Student: What is the target, and where does the binder meet it?

Tutor: It is an MmcQ/YjbR family DNA-binding protein from Povalibacter, possibly just one domain. The binder, a nanobody, sits against a patch of strands and loops rich in aromatic side chains. No binder here has been made or assayed, so structures and binding effects alike are predictions.

Student: I have both sequences, each numbered sequentially rather than by an antibody scheme.

Target: MIRTDEVIRLAMALPGTDEHDHWGHRGFRVGEHTYAVLWPVESIAILKLSQDDQHALLSMDPYTFTVDQWAEQGWTKVLLKGITSSDFADQLERAWRLVAPKSALKALDARRG

Starting nanobody: QVQLQESGGGLVQAGGSLRVSCAASGRISSDYIMAWFRQAPGKEREFLAAMFSDGSTSYGDSVRGRFTISRDYAKNSVDLQLDGLRPEDTAVYYCAALPESGFFDPISRIKYWGQGTQVTVSS

Modelled complex:
């Protein structure tokens, strides 16, 4: 389980992330590209993932990971009570990497050595 | 092609109510989101409410519980009922339409806006 305040902290730690209102929910974007949206009341995060990553997660744990009409664009719902903070952080970074500009990618990679 | 026309704005006293309507010229596709925004002088456009193609709705935090979005099939419009109005609700109210496939795109990508209707709330 990961709490919604931890989701926010993890997203805001990724280089270039800006929080914005996304249709009454908390959106996280780098540049103009939203890569994650948090629905805190529902305890759901929605991540933009590659088709390969999305399909793997749906197969592995369909209780925690689901999709709806935006599946073809990579949008993947994550039930926050069904995932560890560590696993969520990994998926969140993968989402961010899909849309982050080269400068942000370099900033994170330099942080890790 | 979608053209949007707002109506129903006006002057109202604090605590009062107004109903603003958004009529679309032509047929709105079954996969469009209809939404209401507002813009006060010197501020950015603020999301108020949306109606999705399946009839579900979403509301901005500042208006949750006071404003209600609905579809009026007789007028072929998407309406926003504004209750408990306060002077800080004074703004131009805009209708917008976008395909649901654009839900995760930036708001700057929205192409279909009405011209706006002024709502003024006096103290």
């Amino acid at each position: 389980m990961i709490r919604t305040d931890e989701v926010i902290r993890l997203a805001m730690a990724l280089p270039g992330t800006d929080e914005h209102d996304h249709w009454g929910h908390r959106g996280f974007r780098v540049g103009e590209h939203t890569y994650a949206v948090l629905w805190p009341v529902e305890s759901i995060a929605i991540l933009k993932l590659s088709q390969d990553d999305q399909h793997a997660l749906l197969s592995m744990d369909p209780y925690t990971f689901t999709v709806d009409q935006w599946a073809e664009q990579g949008w993947t719902k994550v039930l926050l009570k069904g995932i560890t903070s560590s696993d969520f952080a990994d998926q969140l970074e993968r989402a961010w990497r899909l849309v982050a500009p080269k400068s942000a990618l370099k900033a994170l990679d330099a942080r890790r050595g | 092609q979608v053209q949007l026309q707002e109506s129903g704005g006006g002057l109202v006293q604090a605590g009062g109510s107004l109903r603003v309507s958004c009529a679309a010229s032509g047929r709105i596709s079954s996969d469009y989101i209809m939404a209401w925004f507002r813009q006060a002088p010197g501020k950015e456009r603020e999301f108020l409410a949306a109606m999705f193609s399946d009839g579900s709705t979403s509301y901005g935090d500042s208006v949750r519980g006071r404003f209600t979005i609905s579809r009026d099939y007789a007028k072929n419009s998407v309406d926003l009922q504004l209750d408990g109005l306060r002077p800080e609700d004074t703004a131009v109210y805009y209708c917008a339409a976008l395909p649901e496939s654009g839900f995760f795109d930036p708001i700057s990508r929205i192409k279909y806006w009405g011209q706006g209707t002024q709502v003024t709330v006096s103290s």

Each step makes substitutions in the parent, the best nanobody so far. What do S101A and I107Y do?

Tutor: Predicted affinity decreases. In CDR3, Ser101 only grazes the target's Trp70 and Gln73, and Ile107 has no stable contact. The variant cannot be placed reliably, and such sparse contacts don't explain why. The starting design remains the parent.

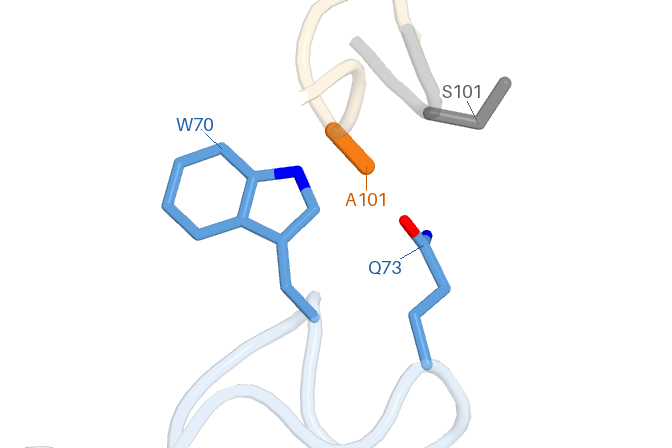
S101A overlaid on the parent's pose near the target's Trp70 and Gln73, with the old side chain gray, the new one orange and target residues blue. Throughout, dashed lines are the polar contacts of just the one model drawn; the text goes by what most predictions agree on, which may be fewer bonds.

Student: What about Y59F with S108N?

Tutor: That variant is much less likely to bind, by the model. Tyr59 in CDR2 brushes the target's Gly24, and Ser108 in CDR3 brushes its Glu32. Removing one hydroxyl and swapping another for an amide leaves no dependable pose, which these light contacts don't account for.

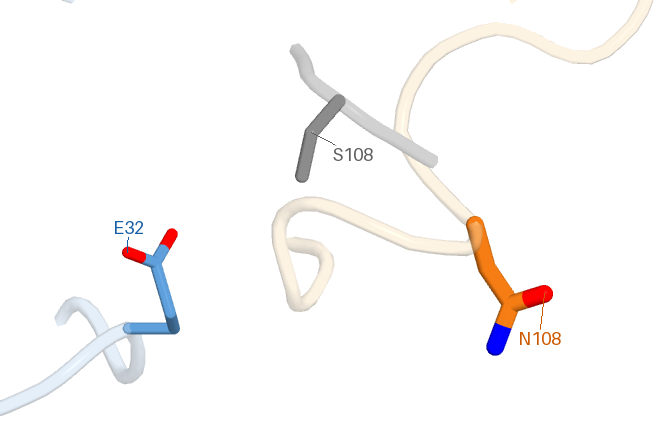
S108N overlaid on the parent's pose beside the target's Glu32.

Student: And F103N with F104M, both in CDR3?

Tutor: Predicted affinity falls sharply, and the pose becomes uncertain. Phe103 lies against the target's His22, Trp23 and Trp70, with backbone hydrogen bonds to the first two. Phe104 nestles among the target's His22, Val37, Ile46, Trp70 and Trp75. A small amide and a flexible methionine probably cannot replace two flat rings on this largely nonpolar surface.

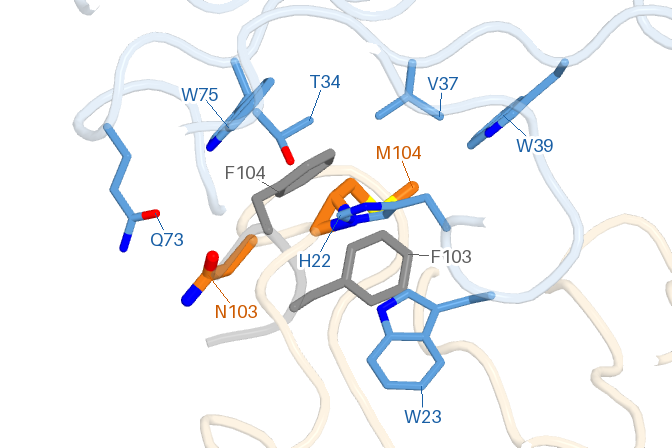
F103N and F104M with target residues including His22, Trp23, Val37 and Trp75.

Student: How do P106G and I107Y fare?

Tutor: They give a better predicted binder, which becomes the parent. Gly106 gives up proline's contact with the target's Glu32 and just skims His22 and Trp23, while the nanobody's Ala35 loses its packing against Trp23. But where Ile107 had no lasting contact, Tyr107 rests against the target's Asp21 and Trp23, hydrogen bonding to Asp21 and the Trp23 backbone.

I107Y also appeared in the poorer S101A variant. Perhaps glycine frees the loop to position the tyrosine, or perhaps S101A was the problem.

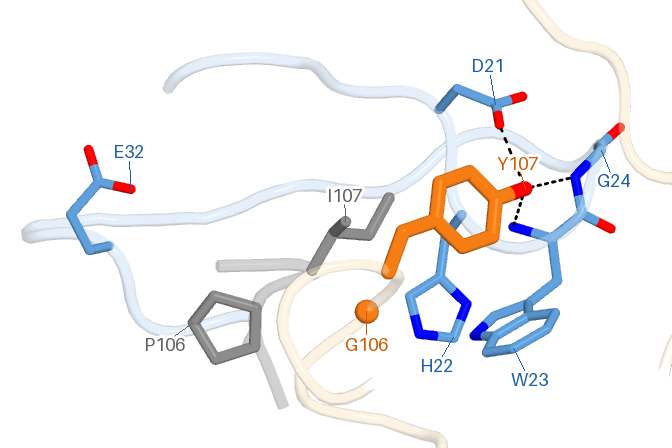
P106G and I107Y near the target's Asp21, His22, Trp23 and Glu32.

Student: What happens with F103S and I110R?

Tutor: Predicted affinity is far lower, with no trustworthy placement. In the parent, both of these CDR3 residues touch the target's Trp23. Serine removes the Phe103 ring, and arginine puts a charge where Ile110 offers hydrocarbon, so either could spoil the packing around that tryptophan.

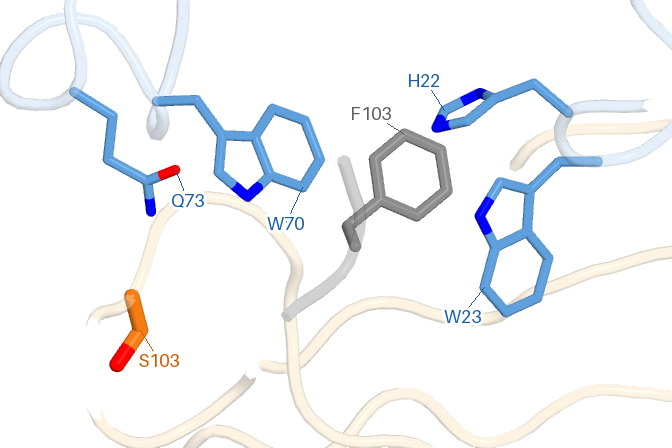
F103S overlaid on the parent's pose by the target's His22, Trp23 and Trp70.

Student: And S56V with F103I?

Tutor: This is a much poorer predicted binder, without a settled pose. Ser56 in CDR2 has no regular target contact, so suspicion falls on position 103. Isoleucine is hydrophobic, but its branched shape may not span the target's His22, Trp23 and Trp70 as a ring does.

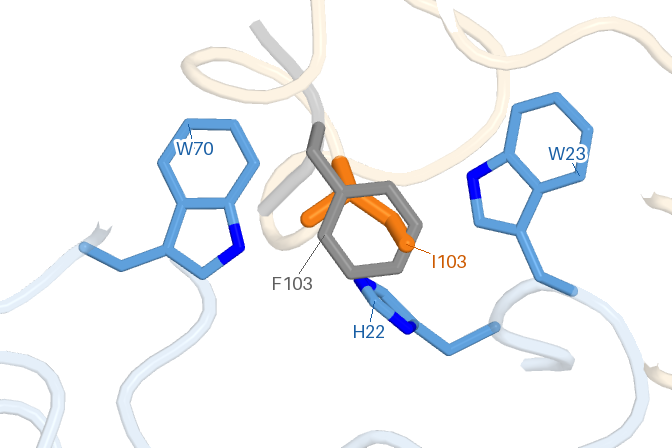
F103I beside the target's His22, Trp23 and Trp70.

Student: What about F103L and F104Y?

Tutor: Predicted affinity decreases greatly, though a pose survives. Leu103 keeps both backbone hydrogen bonds and still touches the target's Trp23, but no longer packs against His22 or Trp70. Tyr104 keeps phenylalanine's packing partners but loses a backbone hydrogen bond that the parent makes to the target's His22. Leucine may cover too little surface, or the added hydroxyl may suit its nonpolar surroundings poorly.

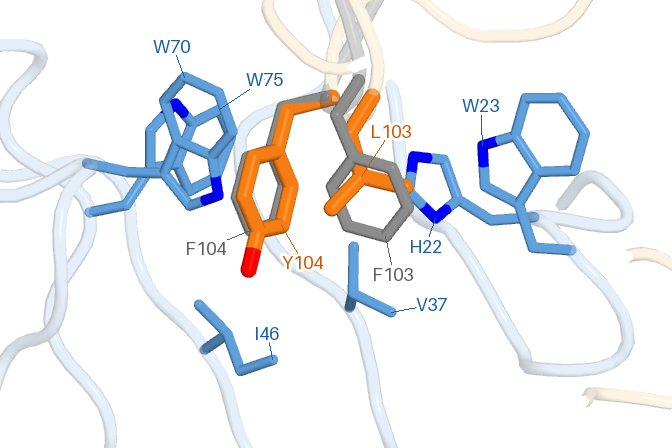
F103L and F104Y among the target's His22, Trp23, Val37, Ile46, Trp70 and Trp75.

Student: How does L98F with F103I turn out?

Tutor: By the model, it is far less likely to bind, and its position is unresolved. Leu98 in CDR3 already meets the target's Trp23, so a larger ring could crowd it. F103I also appeared in an earlier large loss, however, so L98F cannot be judged separately.

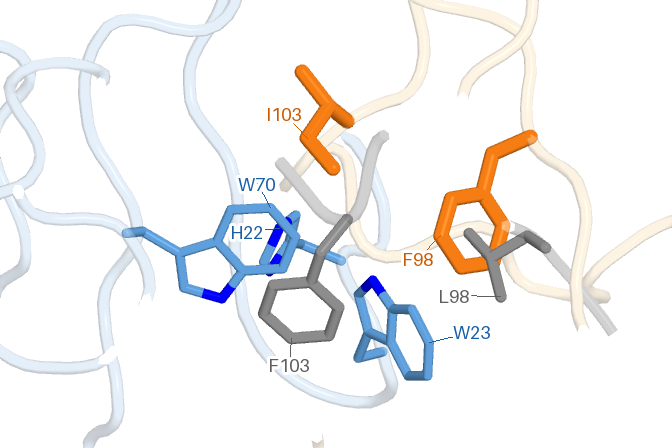
L98F and F103I around the target's His22, Trp23 and Trp70.

Student: And F104Q with Y107V?

Tutor: Predicted affinity drops steeply, and no clear pose emerges. Glutamine brings a polar amide to the nonpolar patch around the target's Trp70 and Trp75. Valine has neither tyrosine's reach nor a side chain able to hydrogen bond with the target's Asp21. Both may contribute.

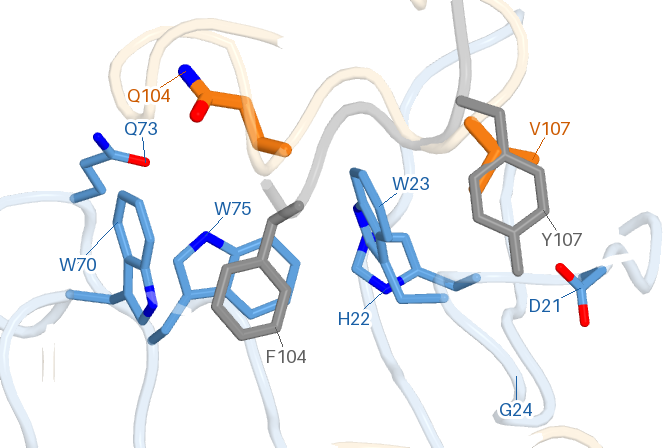
F104Q and Y107V with target residues including Asp21, Trp23, Trp70 and Trp75.

Student: What do F104R and G106N do?

Tutor: They make a far poorer predicted binder, whose placement is doubtful. Arginine would carry a charge toward the target's Ile46 and Trp75, where shedding water is probably costly. Gly106 makes little contact, but asparagine could restrict the loop's shape.

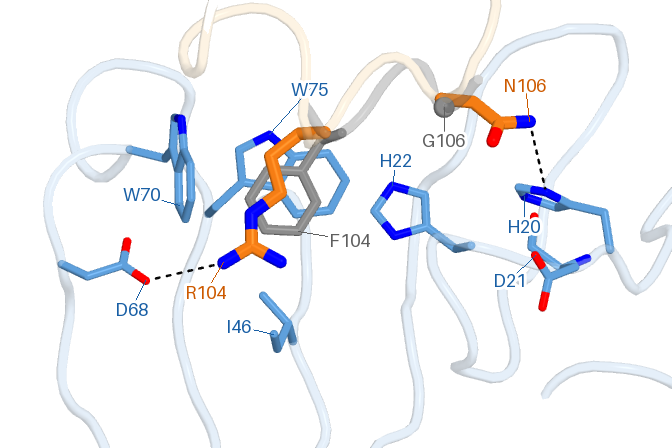
F104R and G106N near the target's His22, Ile46, Trp70 and Trp75.

Student: What about S58N and G102D?

Tutor: Predicted affinity increases, and both are carried forward. In CDR2, Ser58 hydrogen bonds to the target's Trp23 backbone in the starting design, but not steadily in the parent. Asn58 restores that bond, plausibly because its amide reaches farther. Position 102 in CDR3 has no consistent contact as glycine or aspartate, so any contribution from it is unexplained.

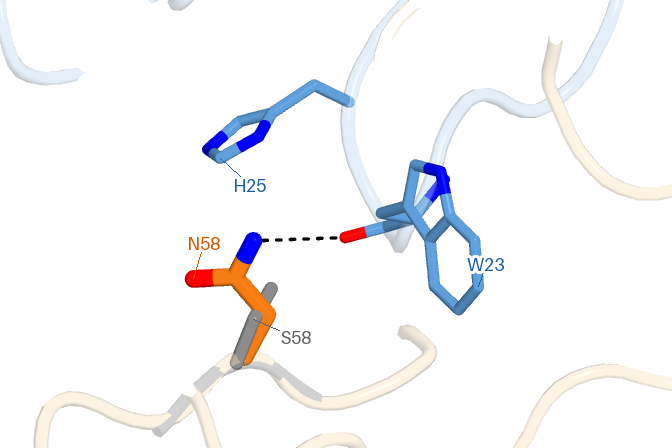
S58N by the target's Trp23 and His25, with the earlier binder overlaid on the new pose.

Student: And G106R with Y107R?

Tutor: Predicted affinity is much lower, and the model cannot place the variant with any certainty. The target's Asp21 and Glu32 might seem inviting for arginine, but nearby opposite charges guarantee nothing. Losing the Tyr107 ring against the target's Trp23, or putting bulk where Gly106 has no side chain, may outweigh any attraction.

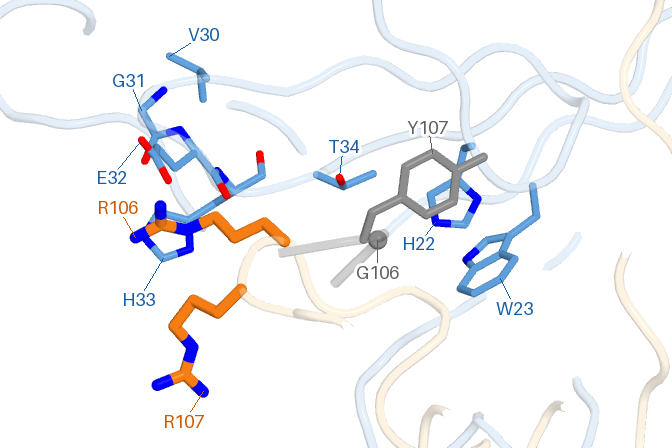
G106R and Y107R overlaid on the parent's pose near the target's His22, Trp23 and Glu32.

Student: How do I28T and L98V fare?

Tutor: The variant is more likely to bind, by the model, and takes over as parent. Position 28 in CDR1 makes no sustained contact before or after, and Val98 touches the target's Trp23 just as leucine does. The smaller side chain may fit more comfortably, but the contacts don't explain the gain or assign it to either substitution.

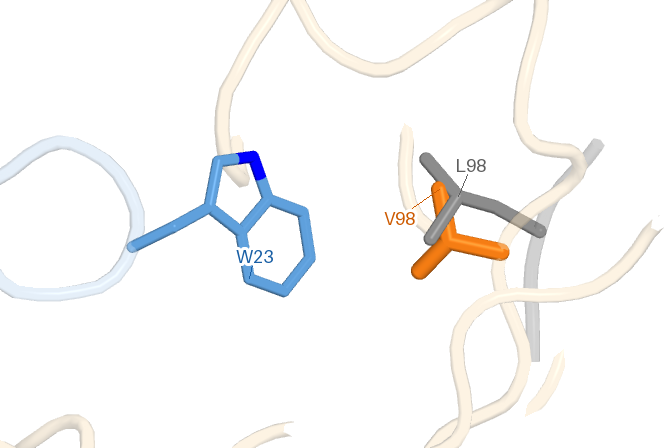
L98V beside the target's Trp23.

Student: What happens with Y107I and I110Y?

Tutor: There is a large decrease in predicted affinity, and the pose is unreliable. Isoleucine at 107 cannot make tyrosine's side-chain hydrogen bonds. Ile110 now only brushes the target's Trp23, and a tyrosine there evidently does not compensate; it may add crowding of its own.

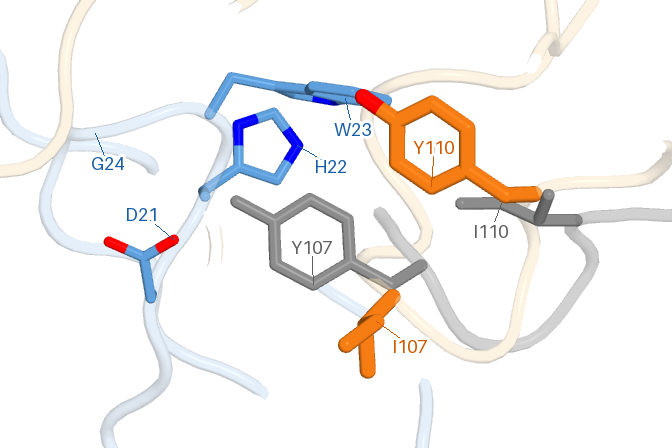
Y107I and I110Y overlaid on the parent's pose near the target's Asp21, Trp23 and Gly24.

Student: And A35S with F103V?

Tutor: It is a much poorer predicted binder, with no convincing pose. Ala35 in CDR1 has only marginal contact with the target's Trp23, whereas Phe103 is central. Valine is probably too short to bridge the target's aromatic rings, though the new hydroxyl at 35 could also matter.

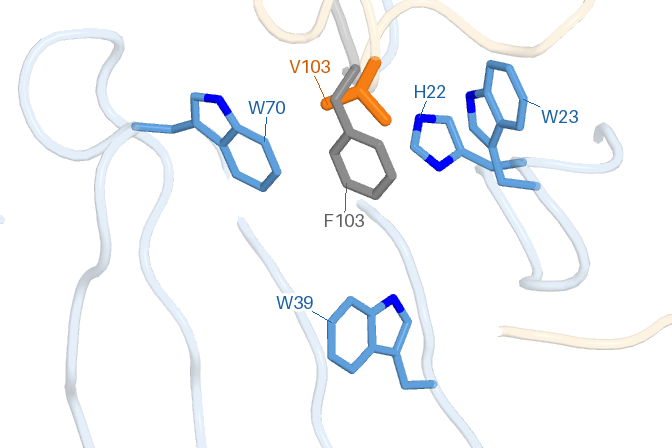
F103V with the target's His22, Trp23, Trp39 and Trp70.

Student: What about F52N and Y107G?

Tutor: Predicted affinity is far lower, although the complex still has a defined pose. Gly107 merely skims the target's His22 and Trp23, losing tyrosine's packing and hydrogen bonds with Asp21 and Trp23. In CDR2, Asn52 gains faint contact with the target's Gln69 and Trp70, where Phe52 had nothing steady, and the nanobody's Ile110 settles against Trp23. These gains seem too small to replace the tyrosine.

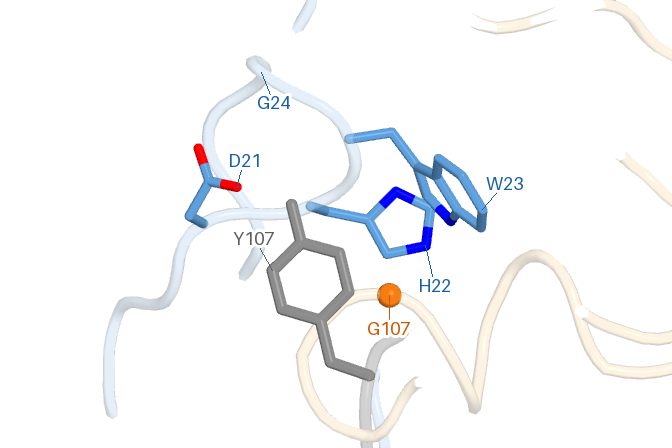
Y107G near the target's Asp21, His22, Trp23 and Gly24.

Student: And F104A with Y107N?

Tutor: The model finds it much less likely to bind and gives no firm placement. Alanine would leave the space by the target's Val37, Ile46 and Trp75 mostly empty. Asparagine can hydrogen bond, but lacks the length and ring with which Tyr107 engages the target's Asp21 and Trp23 together.

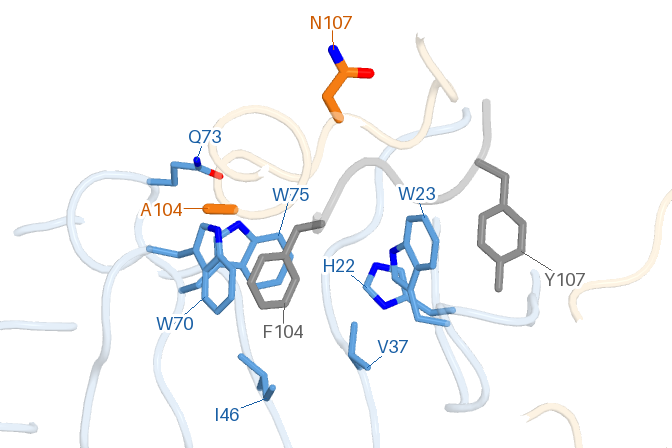
F104A and Y107N overlaid on the parent's pose among the target's Trp23, Val37, Ile46, Trp70 and Trp75.

Student: Which design is best overall?

Tutor: The one carrying I28T, S58N, L98V, G102D, P106G and I107Y. Its predicted affinity is far higher than the starting design's, and its interface is modelled with confidence.

Final nanobody: QVQLQESGGGLVQAGGSLRVSCAASGRTSSDYIMAWFRQAPGKEREFLAAMFSDGSTNYGDSVRGRFTISRDYAKNSVDLQLDGLRPEDTAVYYCAAVPESDFFDGYSRIKYWGQGTQVTVSS

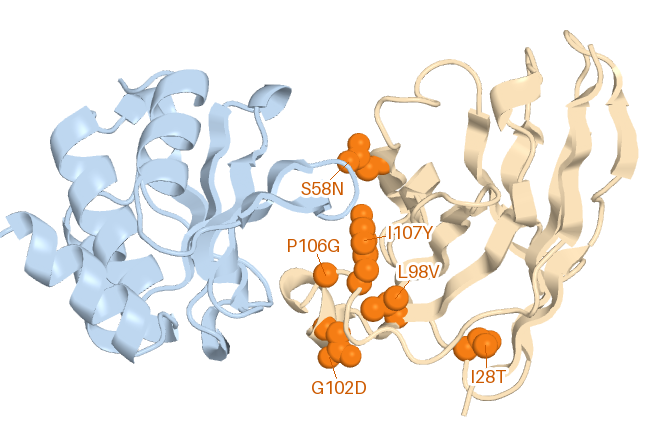
The whole final complex, with the target pale blue, the binder pale orange and side chains that differ from the start as orange spheres.

Student: So what does this target want from a binder?

Tutor: The predictions favor surrounding the target's Trp23. The nanobody's Ile33, framework Phe47, Ala50, Val98, Phe103 and Tyr107 lie against it, while Asn58 and Tyr107 hydrogen bond to its backbone. The backbones of the nanobody's Glu100 and Ser101 add hydrogen bonds to the target's Trp70 and Gln73, respectively.

Three CDR3 rings appear to carry the interface. Phenylalanine at 103 spans the target's His22, Trp23 and Trp70. Phenylalanine at 104 fills the nonpolar patch by its Val37, Ile46 and Trp75. Tyrosine at 107 offers both a ring and a hydroxyl near its Asp21 and Trp23. Alongside these, the predictions favor glycine at 106, a compact hydrophobic residue at 98 and an amide at 58.

They disfavor aliphatic, polar or charged replacements for those rings, and even Y at 104 appears only in a much poorer predicted binder. Because every step pairs two substitutions, these preferences are inferred from patterns, and none is established for one residue alone.